Antibody Fv design against an alphaproteobacterial tail assembly chaperone

The binder covers a surface of the tail assembly chaperone from Alphaproteobacteria made up of strands near the start of the chain and the helices beside them. This surface mixes hydrophobic side chains with several acidic ones. The target sequence may represent only one domain of the protein.

Target sequence: MADRTFTITKDGDEIPVIYTDDVLSEFRENKVALVDAEIETLRDRLFDRDDPPADAPRGADTRLGIVGPLIMEALDEGKETVVAQCVLWLAARHPEITGLEIFFGQFRYVSTAGADGASSMVH

Starting heavy and light variable domains: VH: EVQLVESGGGLVQPGGSLRLSCAASGFTLSSYNIHWVRQAPGKGLEWVASIRPSSGSTSYADSVKGRFTISADTSKNTAYLQMNSLRAEDTAVYYCARSPQIFVKPGGTIAGGKIDYWGQGTLVTVSS VL: DIQMTQSPSSLSASVGDRVTITCRASQSIGNDLAWYQQKPGKAPKLLIYSGSSLQSGVPSRFSGSRSGTDFTLTISSLQPEDFATYYCQQYYSTLYTFGQGTKVEIK

Structure prediction before any mutation:
């Protein structure tokens, strides 16, 4: 059983989010579908159903364009439980994504070497 | 490479003052909780003080409250322990240490974190 | 104000022995407990956190368990490099406290 770390970098500051495989497995089993639905509801409310978020890469999971801003907002508001849920969702649905860079109100996902994740540079 | 390097230890008379420094490298100080933990010669570990540099929130052991002040300068990536009114029982090796700010527990709750890196310590000797 | 009572204060053992060390909290702390190893002249090293979770890079012969407020560190087969002092620490409260330590010596 090993630690996993998802690293958020906000304007040069590293904010590690640490969890275990057991925590991730519990989230997959009990929560991930509920979080899917919450993200999809926000996406549908914010955008036309056929017009994906402008900051989502073509061909990528359009929910990634919602989750990044949710993390940014939760960090600004000190809602660490929301940050943790978003990170666990990323780990569950996009295990190649190991981090998030936030700078000047923009974000970019960080992926493992040799596999590029979805990214967005502008809001 | 994560490193924590303590400095500022030395010999001081009872009632005196010292300021310890903890220089961090390989990580950004404001992303972690920082601790001072001391160990008297031949004795066990005793937590002294903690700071969350992102908010400035602090906590202190009863044995040092009112005499010691923990602080952080995020622009220098350095934490400090100002020690005033020193006593013989403050004689110890002082370790700087860190813990993660966001540690996810079963059920998705957030808890205080493990201390995952320690410096090598700096010796403070208080004797008359 | 949470007291951590560690036992025994010392023990002697041989390479290959199974070693157990206990730590009792004065109140419920959930699983908010870590175990550290310290060798003479060195800083402590994290072994176990959350009562039973193994820190990355720590050998699998180390394990932790909980029963109520009683926590146990087990070394399944003692190795020469395991002769050290072991500390438990609660982090349930922001007023962190350590057990007094258990010295594991070679027989």
């Amino acid at each position: 059983m090993a630690d996993r770390t998802f690293t958020i970098t906000k304007d040069g500051d590293e904010i590690p989010v640490i969890y275990t495989d057991d925590v991730l497995s519990e989230f997959r089993e009990n929560k991930v579908a509920l979080v899917d639905a919450e993200i999809e509801t926000l996406r549908d409310r914010l955008f036309d159903r056929d017009d994906p978020p402008a900051d989502a890469p073509r061909g990528a999971d359009t929910r990634l364009g919602i989750v990044g801003p949710l993390i940014m907002e939760a960090l600004d508001e000190g809602k660490e439980t929301v940050v943790a849920q978003c990170v666990l969702w990323l780990a569950a649905r996009h295990p190649e994504i190991t981090g998030l860079e936030i700078f000047f109100g923009q974000f970019r996902y960080v992926s493992t070497a040799g596999a590029d994740g979805a990214s967005s540079m502008v809001h | 490479e994560v490193q924590l390097v303590e400095s500022g230890g030395g010999l001081v008379q009872p009632g005196g003052s010292l300021r310890l420094s903890c220089a961090a490298s390989g990580f950004t100080l404001s992303s972690y909780n920082i601790h001072w933990v001391r160990q008297a010669p031949g004795k066990g570990l005793e937590w002294v003080a903690s700071i969350r540099p992102s908010s400035g929130s602090t906590s202190y052991a009863d044995s040092v409250k009112g005499r010691f002040t923990i602080s952080a300068d995020t622009s220098k990536n350095t934490a400090y322990l100002q020690m005033n009114s020193l006593r013989a029982e403050d004689t110890a090796v002082y370790y700087c240490a860190r813990s993660p700010q966001i540690f996810v527990k079963p059920g998705g709750t957030i808890a205080g974190g493990k201390i995952d890196y320690w410096g090598q310590g700096t010796l403070v000797t208080v004797s008359s | 104000d949470i007291q951590m009572t560690q036992s025994p204060s010392s023990l002697s053992a041989s390479v290959g022995d199974r070693v157990t060390i206990t730590c009792r909290a004065s109140q419920s702390i959930g699983n908010d407990l870590a175990w550290y190893q310290q060798k003479p002249g060195k800083a402590p090293k994290l072994l176990i956190y959350s009562g039973s979770s193994l820190q990355s890079g720590v050998p699998s012969r180390f394990s932790g368990s909980r029963s109520g407020t009683d926590f146990t560190l087990t070394i399944s087969s003692l190795q020469p490099e395991d002769f050290a002092t072991y500390y438990c620490q609660q982090y349930y409260s922001t007023l962190y406290t350590f057990g007094q330590g258990t010295k594991v010596e070679i027989k």

All structures and effects on binding described here come from computation, and none is measured. Numbering runs sequentially along each chain and follows no standard antibody scheme. Binder residues are labelled heavy or light, and all others belong to the target.

In the starting design, heavy CDR-H3 lies along the strand around I18, forming backbone hydrogen bonds to that residue and reaching the neighbouring helices. Heavy CDR-H1 meets D13, E14 and P16, while heavy K114 and light Y49 engage D3. Each round mutates the current lead and is compared with it.

Round 1 combines two heavy mutations, S to G at position 31 in CDR-H1 and K to R at position 114 in CDR-H3. The pair is predicted to be advantageous and is carried forward. Heavy S31 lies against E14 and hydrogen bonds to its backbone, whereas glycine only grazes E14, I15 and P16. Heavy R114 keeps the salt bridge to D3, and heavy S30 gains contact with D13. Glycine may let the loop settle differently, and arginine's broad charged group may suit the aspartate, but the two effects cannot be separated.

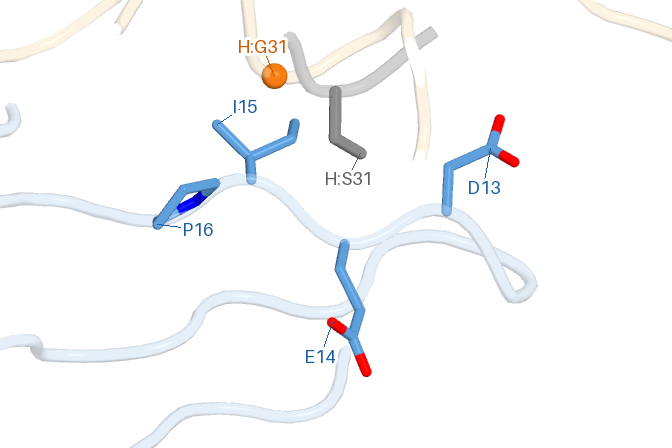
Heavy S to G at position 31 near target D13, E14, I15 and P16, with the old side chain in gray, the new one in orange and target residues in blue. These views use one predicted model apiece and draw its polar contacts as dashes; the text follows the consensus of the predictions, so the two can differ.

Round 2 changes heavy Y to L at position 32 in CDR-H1. This is predicted to be damaging, and the lead is unchanged. The tyrosine rests against P16, but leucine makes no lasting contact and the binder shifts. Heavy Q101 now touches P16 and I18 but gives up its hydrogen bond to E80, which heavy R52 lies against. Heavy S30 loses D13, and heavy V104 loses Y19. Aromatic rings stack well against proline, so the ring may help hold the binder in position.

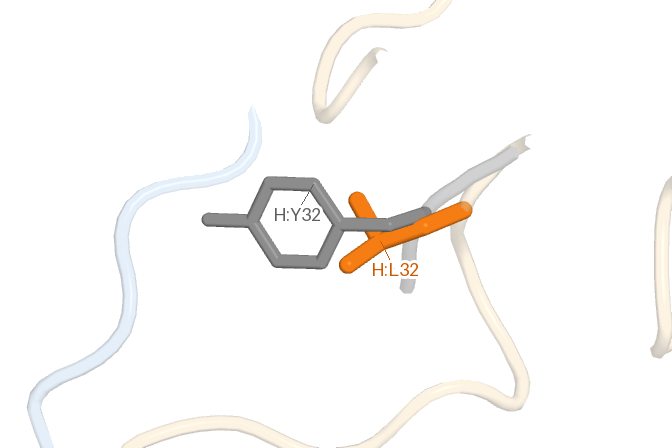
Heavy Y to L at position 32, with the old binder laid onto the new pose and no target residue near enough to draw.

In round 3, heavy I to Y at position 110 in CDR-H3 is predicted to be severely damaging and is dropped. The isoleucine sits against E80 on a helix. With tyrosine, the complex cannot be modelled reliably, so no new contacts can be described. The larger ring may not fit beside the helix.

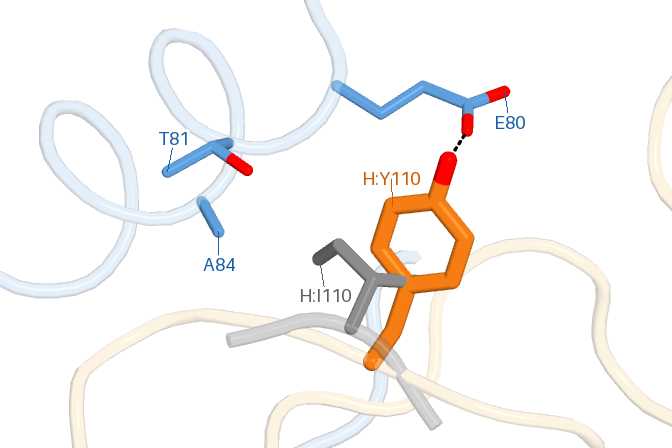
Heavy I to Y at position 110, shown with target E80, T81 and A84.

Round 4 takes heavy P to A at position 100 in CDR-H3. The mutation is predicted to be advantageous and enters the lead. Both residues contact I18, and heavy S30 loses its contact with D13, so the contacts do not account for the gain. Alanine may free the loop backbone while keeping a small nonpolar surface against I18.

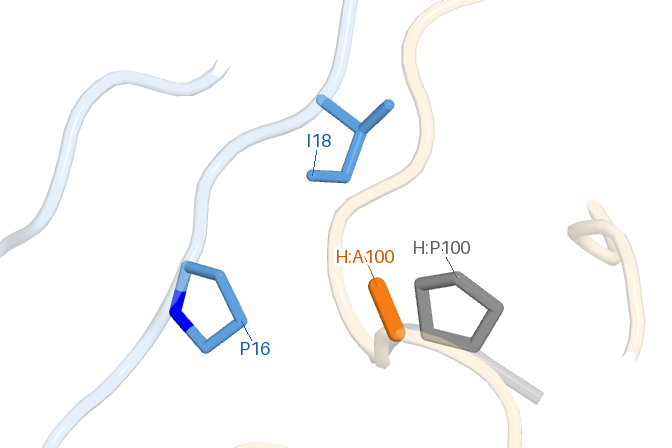
Heavy P to A at position 100, shown with target P16 and I18.

Round 5 pairs heavy R to K at position 52 in CDR-H2 with heavy Q to I at position 101 in CDR-H3. Together they are predicted to be advantageous, and both are kept. Lysine preserves the salt bridge that arginine forms with E80. Heavy position 101 trades a hydrogen bond to E80 for hydrophobic contact with I15. Elsewhere, heavy T28 gains a hydrogen bond to the E14 backbone, heavy S30 returns to D13, and heavy I102 meets V83. Covering I15 while keeping E80 paired is a plausible benefit, though neither mutation is tested alone.

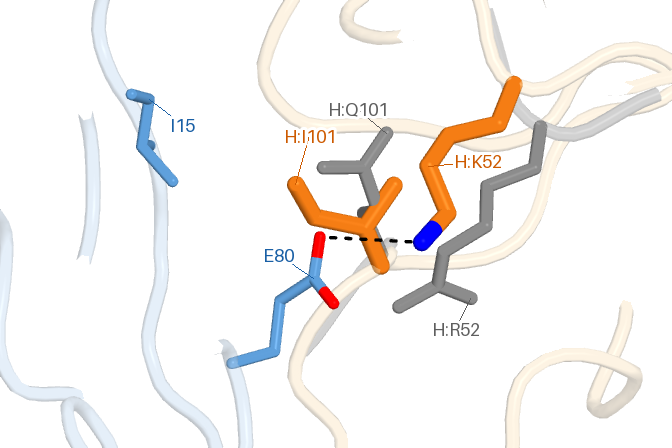
Heavy Q to I at position 101 and R to K at position 52, shown with target I15 and E80.

Round 6 introduces light Y to R at position 96 in CDR-L3. A heavily damaging effect is predicted, and the mutation is discarded. Neither side chain makes a stable contact with the target, so the cause is not evident at the interface. This part of CDR-L3 commonly faces the heavy domain, where a charge could disturb the support for CDR-H3.

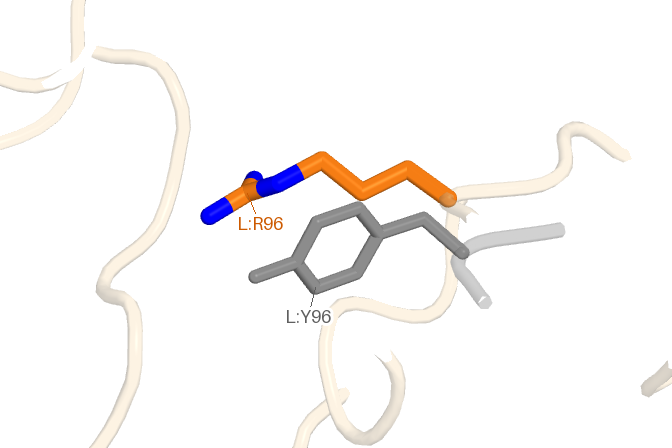
Light Y to R at position 96, with no target residue close enough to appear.

In round 7, heavy Y to R at position 32 is predicted to be strongly damaging, leaving the lead as it is. Arginine still reaches P16, and light S50 gains a hydrogen bond to D3. However, heavy T28 loses its bond to the E14 backbone, heavy S30 leaves D13, and heavy I101 leaves I15. Touching P16 is apparently not enough, and the rigid tyrosine ring may be what keeps the neighbouring residues seated.

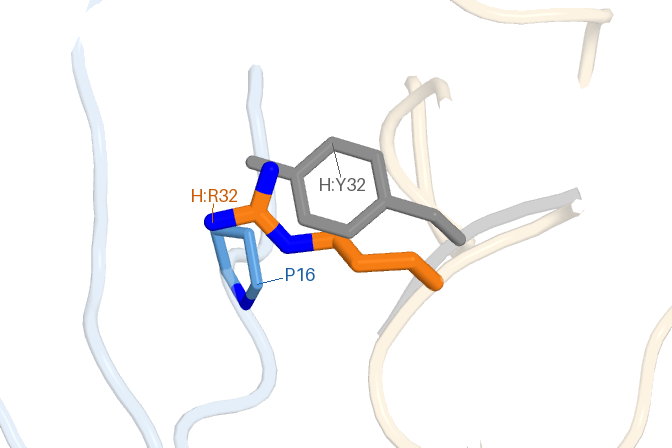
Heavy Y to R at position 32, shown with target P16.

Round 8 changes heavy K to P at position 52. The prediction is that this is very damaging, and the lysine stays. The salt bridge to E80 disappears, and proline holds no target contact in its place. Loss of the charge pair is a likely cause, and proline may also distort CDR-H2.

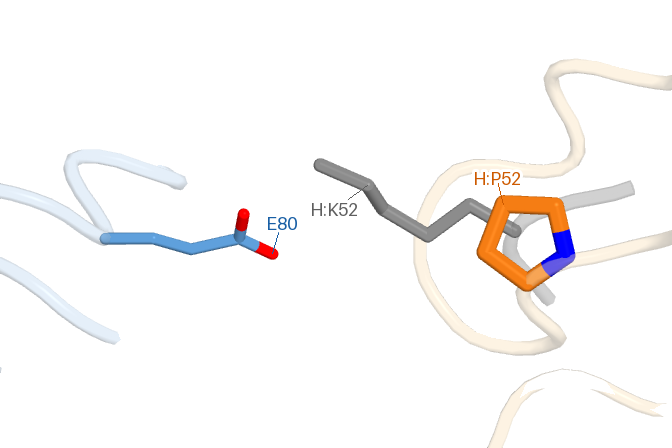
Heavy K to P at position 52, shown with target E80.

Round 9 mutates light Y to N at position 49 in the framework. This is predicted to be advantageous and gives a new lead. The tyrosine lies against D3 and hydrogen bonds to it, while asparagine only brushes it. That loss of contact does not explain the gain. One possibility is that a smaller polar residue relieves crowding where heavy R114 meets D3.

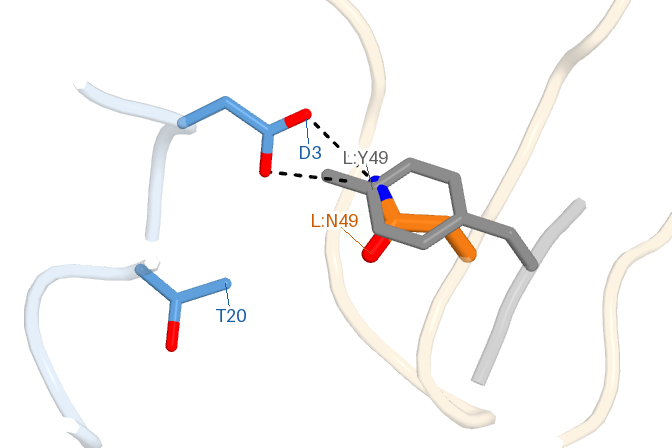
Light Y to N at position 49, shown with target D3 and T20.

Round 10 combines heavy T to V at position 28 in CDR-H1 with light N to G at position 49. The combination is predicted to be highly damaging, and neither is retained. Valine keeps the contact with D13 but lacks threonine's hydroxyl, and the hydrogen bond to the E14 backbone is lost. Heavy S30 also loses its hydrogen bond and packing with D13, and light G49 gives up the marginal contact with D3. Weaker polar anchoring of CDR-H1 is a reasonable explanation, but the glycine may contribute too.

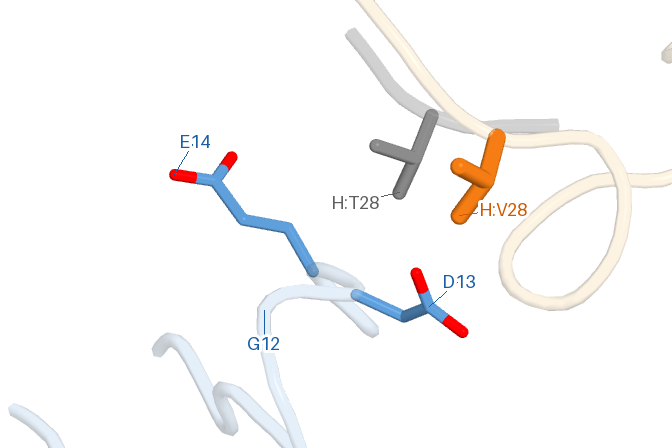
Heavy T to V at position 28, shown with target G12, D13 and E14.

In round 11, light S to H at position 53 in CDR-L2 is predicted to be tolerated, with essentially no change, so the lead keeps serine. Serine only skims M1 and T20, whereas histidine rests against both. This edge of the site seems to have room for a larger residue without rewarding the added contact.

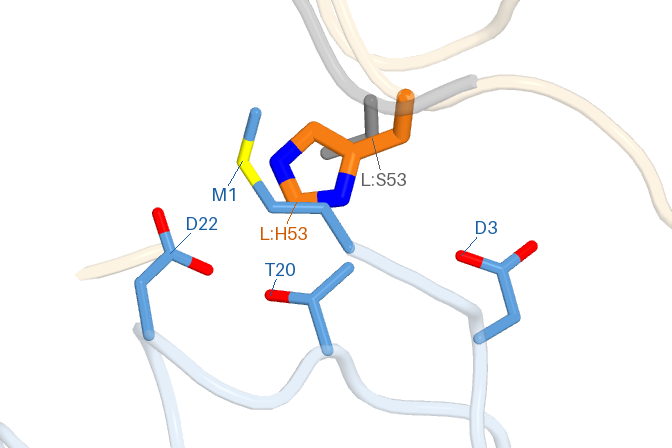
Light S to H at position 53, shown with target M1, D3, T20 and D22.

Round 12 changes light S to K at position 50 in CDR-L2. It is predicted to be severely damaging and is set aside. Serine has no persistent target contact, while lysine reaches T20 but forms no salt bridge with nearby D3. The new contact does not explain the loss, although a long side chain with an unpaired charge may be hard to accommodate here.

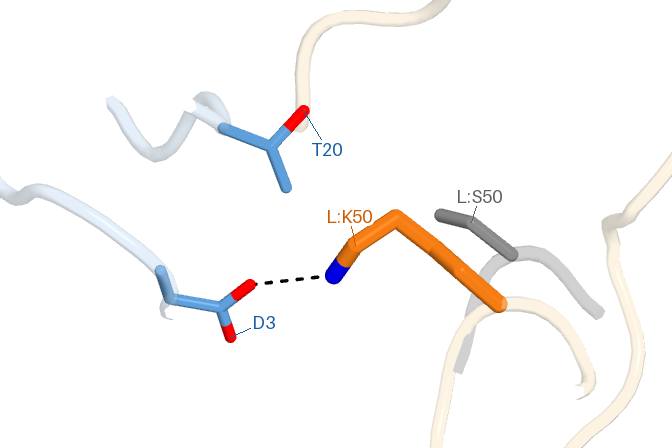
Light S to K at position 50, shown with target D3 and T20.

For round 13, heavy K to N at position 52, the predicted effect is damaging, and the lead stands. The short, neutral asparagine makes only a fleeting contact with E80 in place of the salt bridge. Heavy S30 also loses its hydrogen bond to D13, and heavy I101 loses I15. Taken with the proline result, this suggests that a long, positive side chain is needed opposite E80.

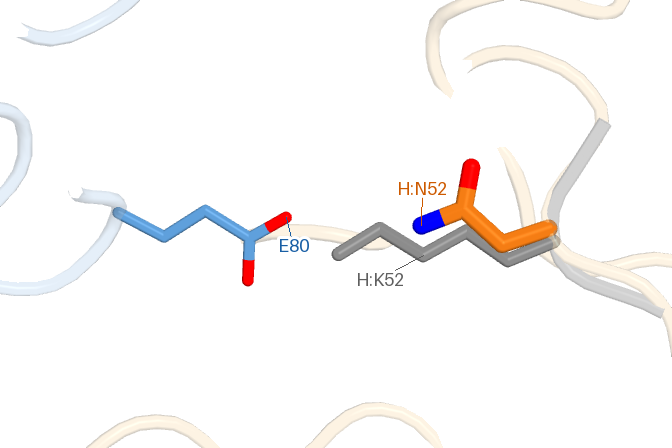
Heavy K to N at position 52, shown with target E80.

Round 14 pairs heavy Y to I at position 32 with light S to D at position 52 in CDR-L2. The pair is predicted to be strongly damaging and is not adopted. Isoleucine fails to hold P16, heavy T28 loses its bond to the E14 backbone, and heavy S30 loses contact with D13. Light position 52 has no stable target contact before or after. The pattern resembles the other replacements of heavy Y32, but an effect of the added negative charge cannot be excluded.

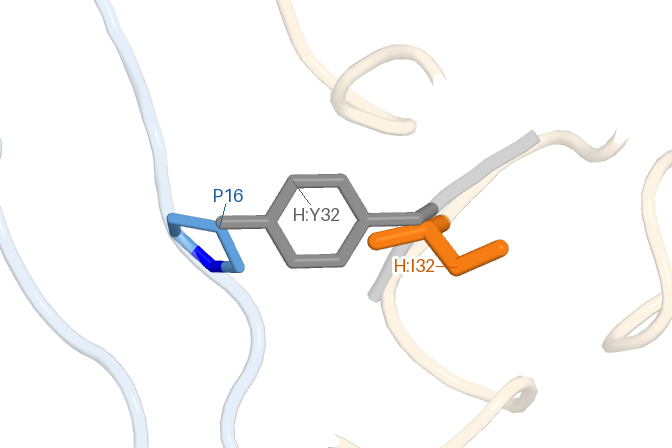
Heavy Y to I at position 32, shown with target P16.

The best design overall is the lead from round 9, which has a confidently modelled interface and is predicted to bind far better than the start. Its heavy chain carries S to G at position 31, R to K at position 52, P to A at position 100, Q to I at position 101 and K to R at position 114. Its light chain carries Y to N at position 49.

Final design: VH: EVQLVESGGGLVQPGGSLRLSCAASGFTLSGYNIHWVRQAPGKGLEWVASIKPSSGSTSYADSVKGRFTISADTSKNTAYLQMNSLRAEDTAVYYCARSAIIFVKPGGTIAGGRIDYWGQGTLVTVSS VL: DIQMTQSPSSLSASVGDRVTITCRASQSIGNDLAWYQQKPGKAPKLLINSGSSLQSGVPSRFSGSRSGTDFTLTISSLQPEDFATYYCQQYYSTLYTFGQGTKVEIK

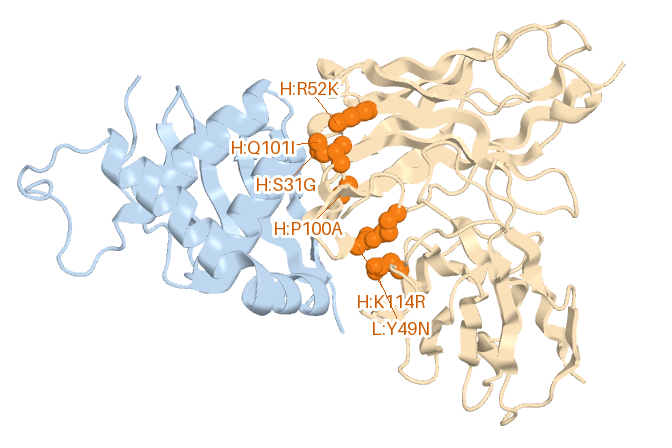
The whole final complex, with the target in pale blue, the binder in pale orange and side chains that differ from the start as orange spheres.

For this target, the predictions favor an interface carried by the heavy chain. At its centre, heavy A100, I101, I102, F103, V104 and P106 lay nonpolar side chains over I15, V17, I18, Y19, V23, V83 and A84. Heavy I102 and V104 form backbone hydrogen bonds with I18, and the heavy G107 backbone bonds to E26 and K31, although these three binder positions are not varied. Around this core, the predictions favor long, positive residues at heavy 52 and 114 opposite E80 and D3, and tyrosine at heavy 32 against P16. Small hydrogen-bonding residues at heavy 28 and 30 appear to suit E14 and D13, and asparagine is preferred to tyrosine at light 49.

The predictions argue against removing the ring at heavy 32 or the charge at heavy 52, replacing heavy I110 with a bulky aromatic beside E80 and T81, and placing long, positive side chains at light 50 or 96. Added contact alone, as at light 53, brings no predicted gain.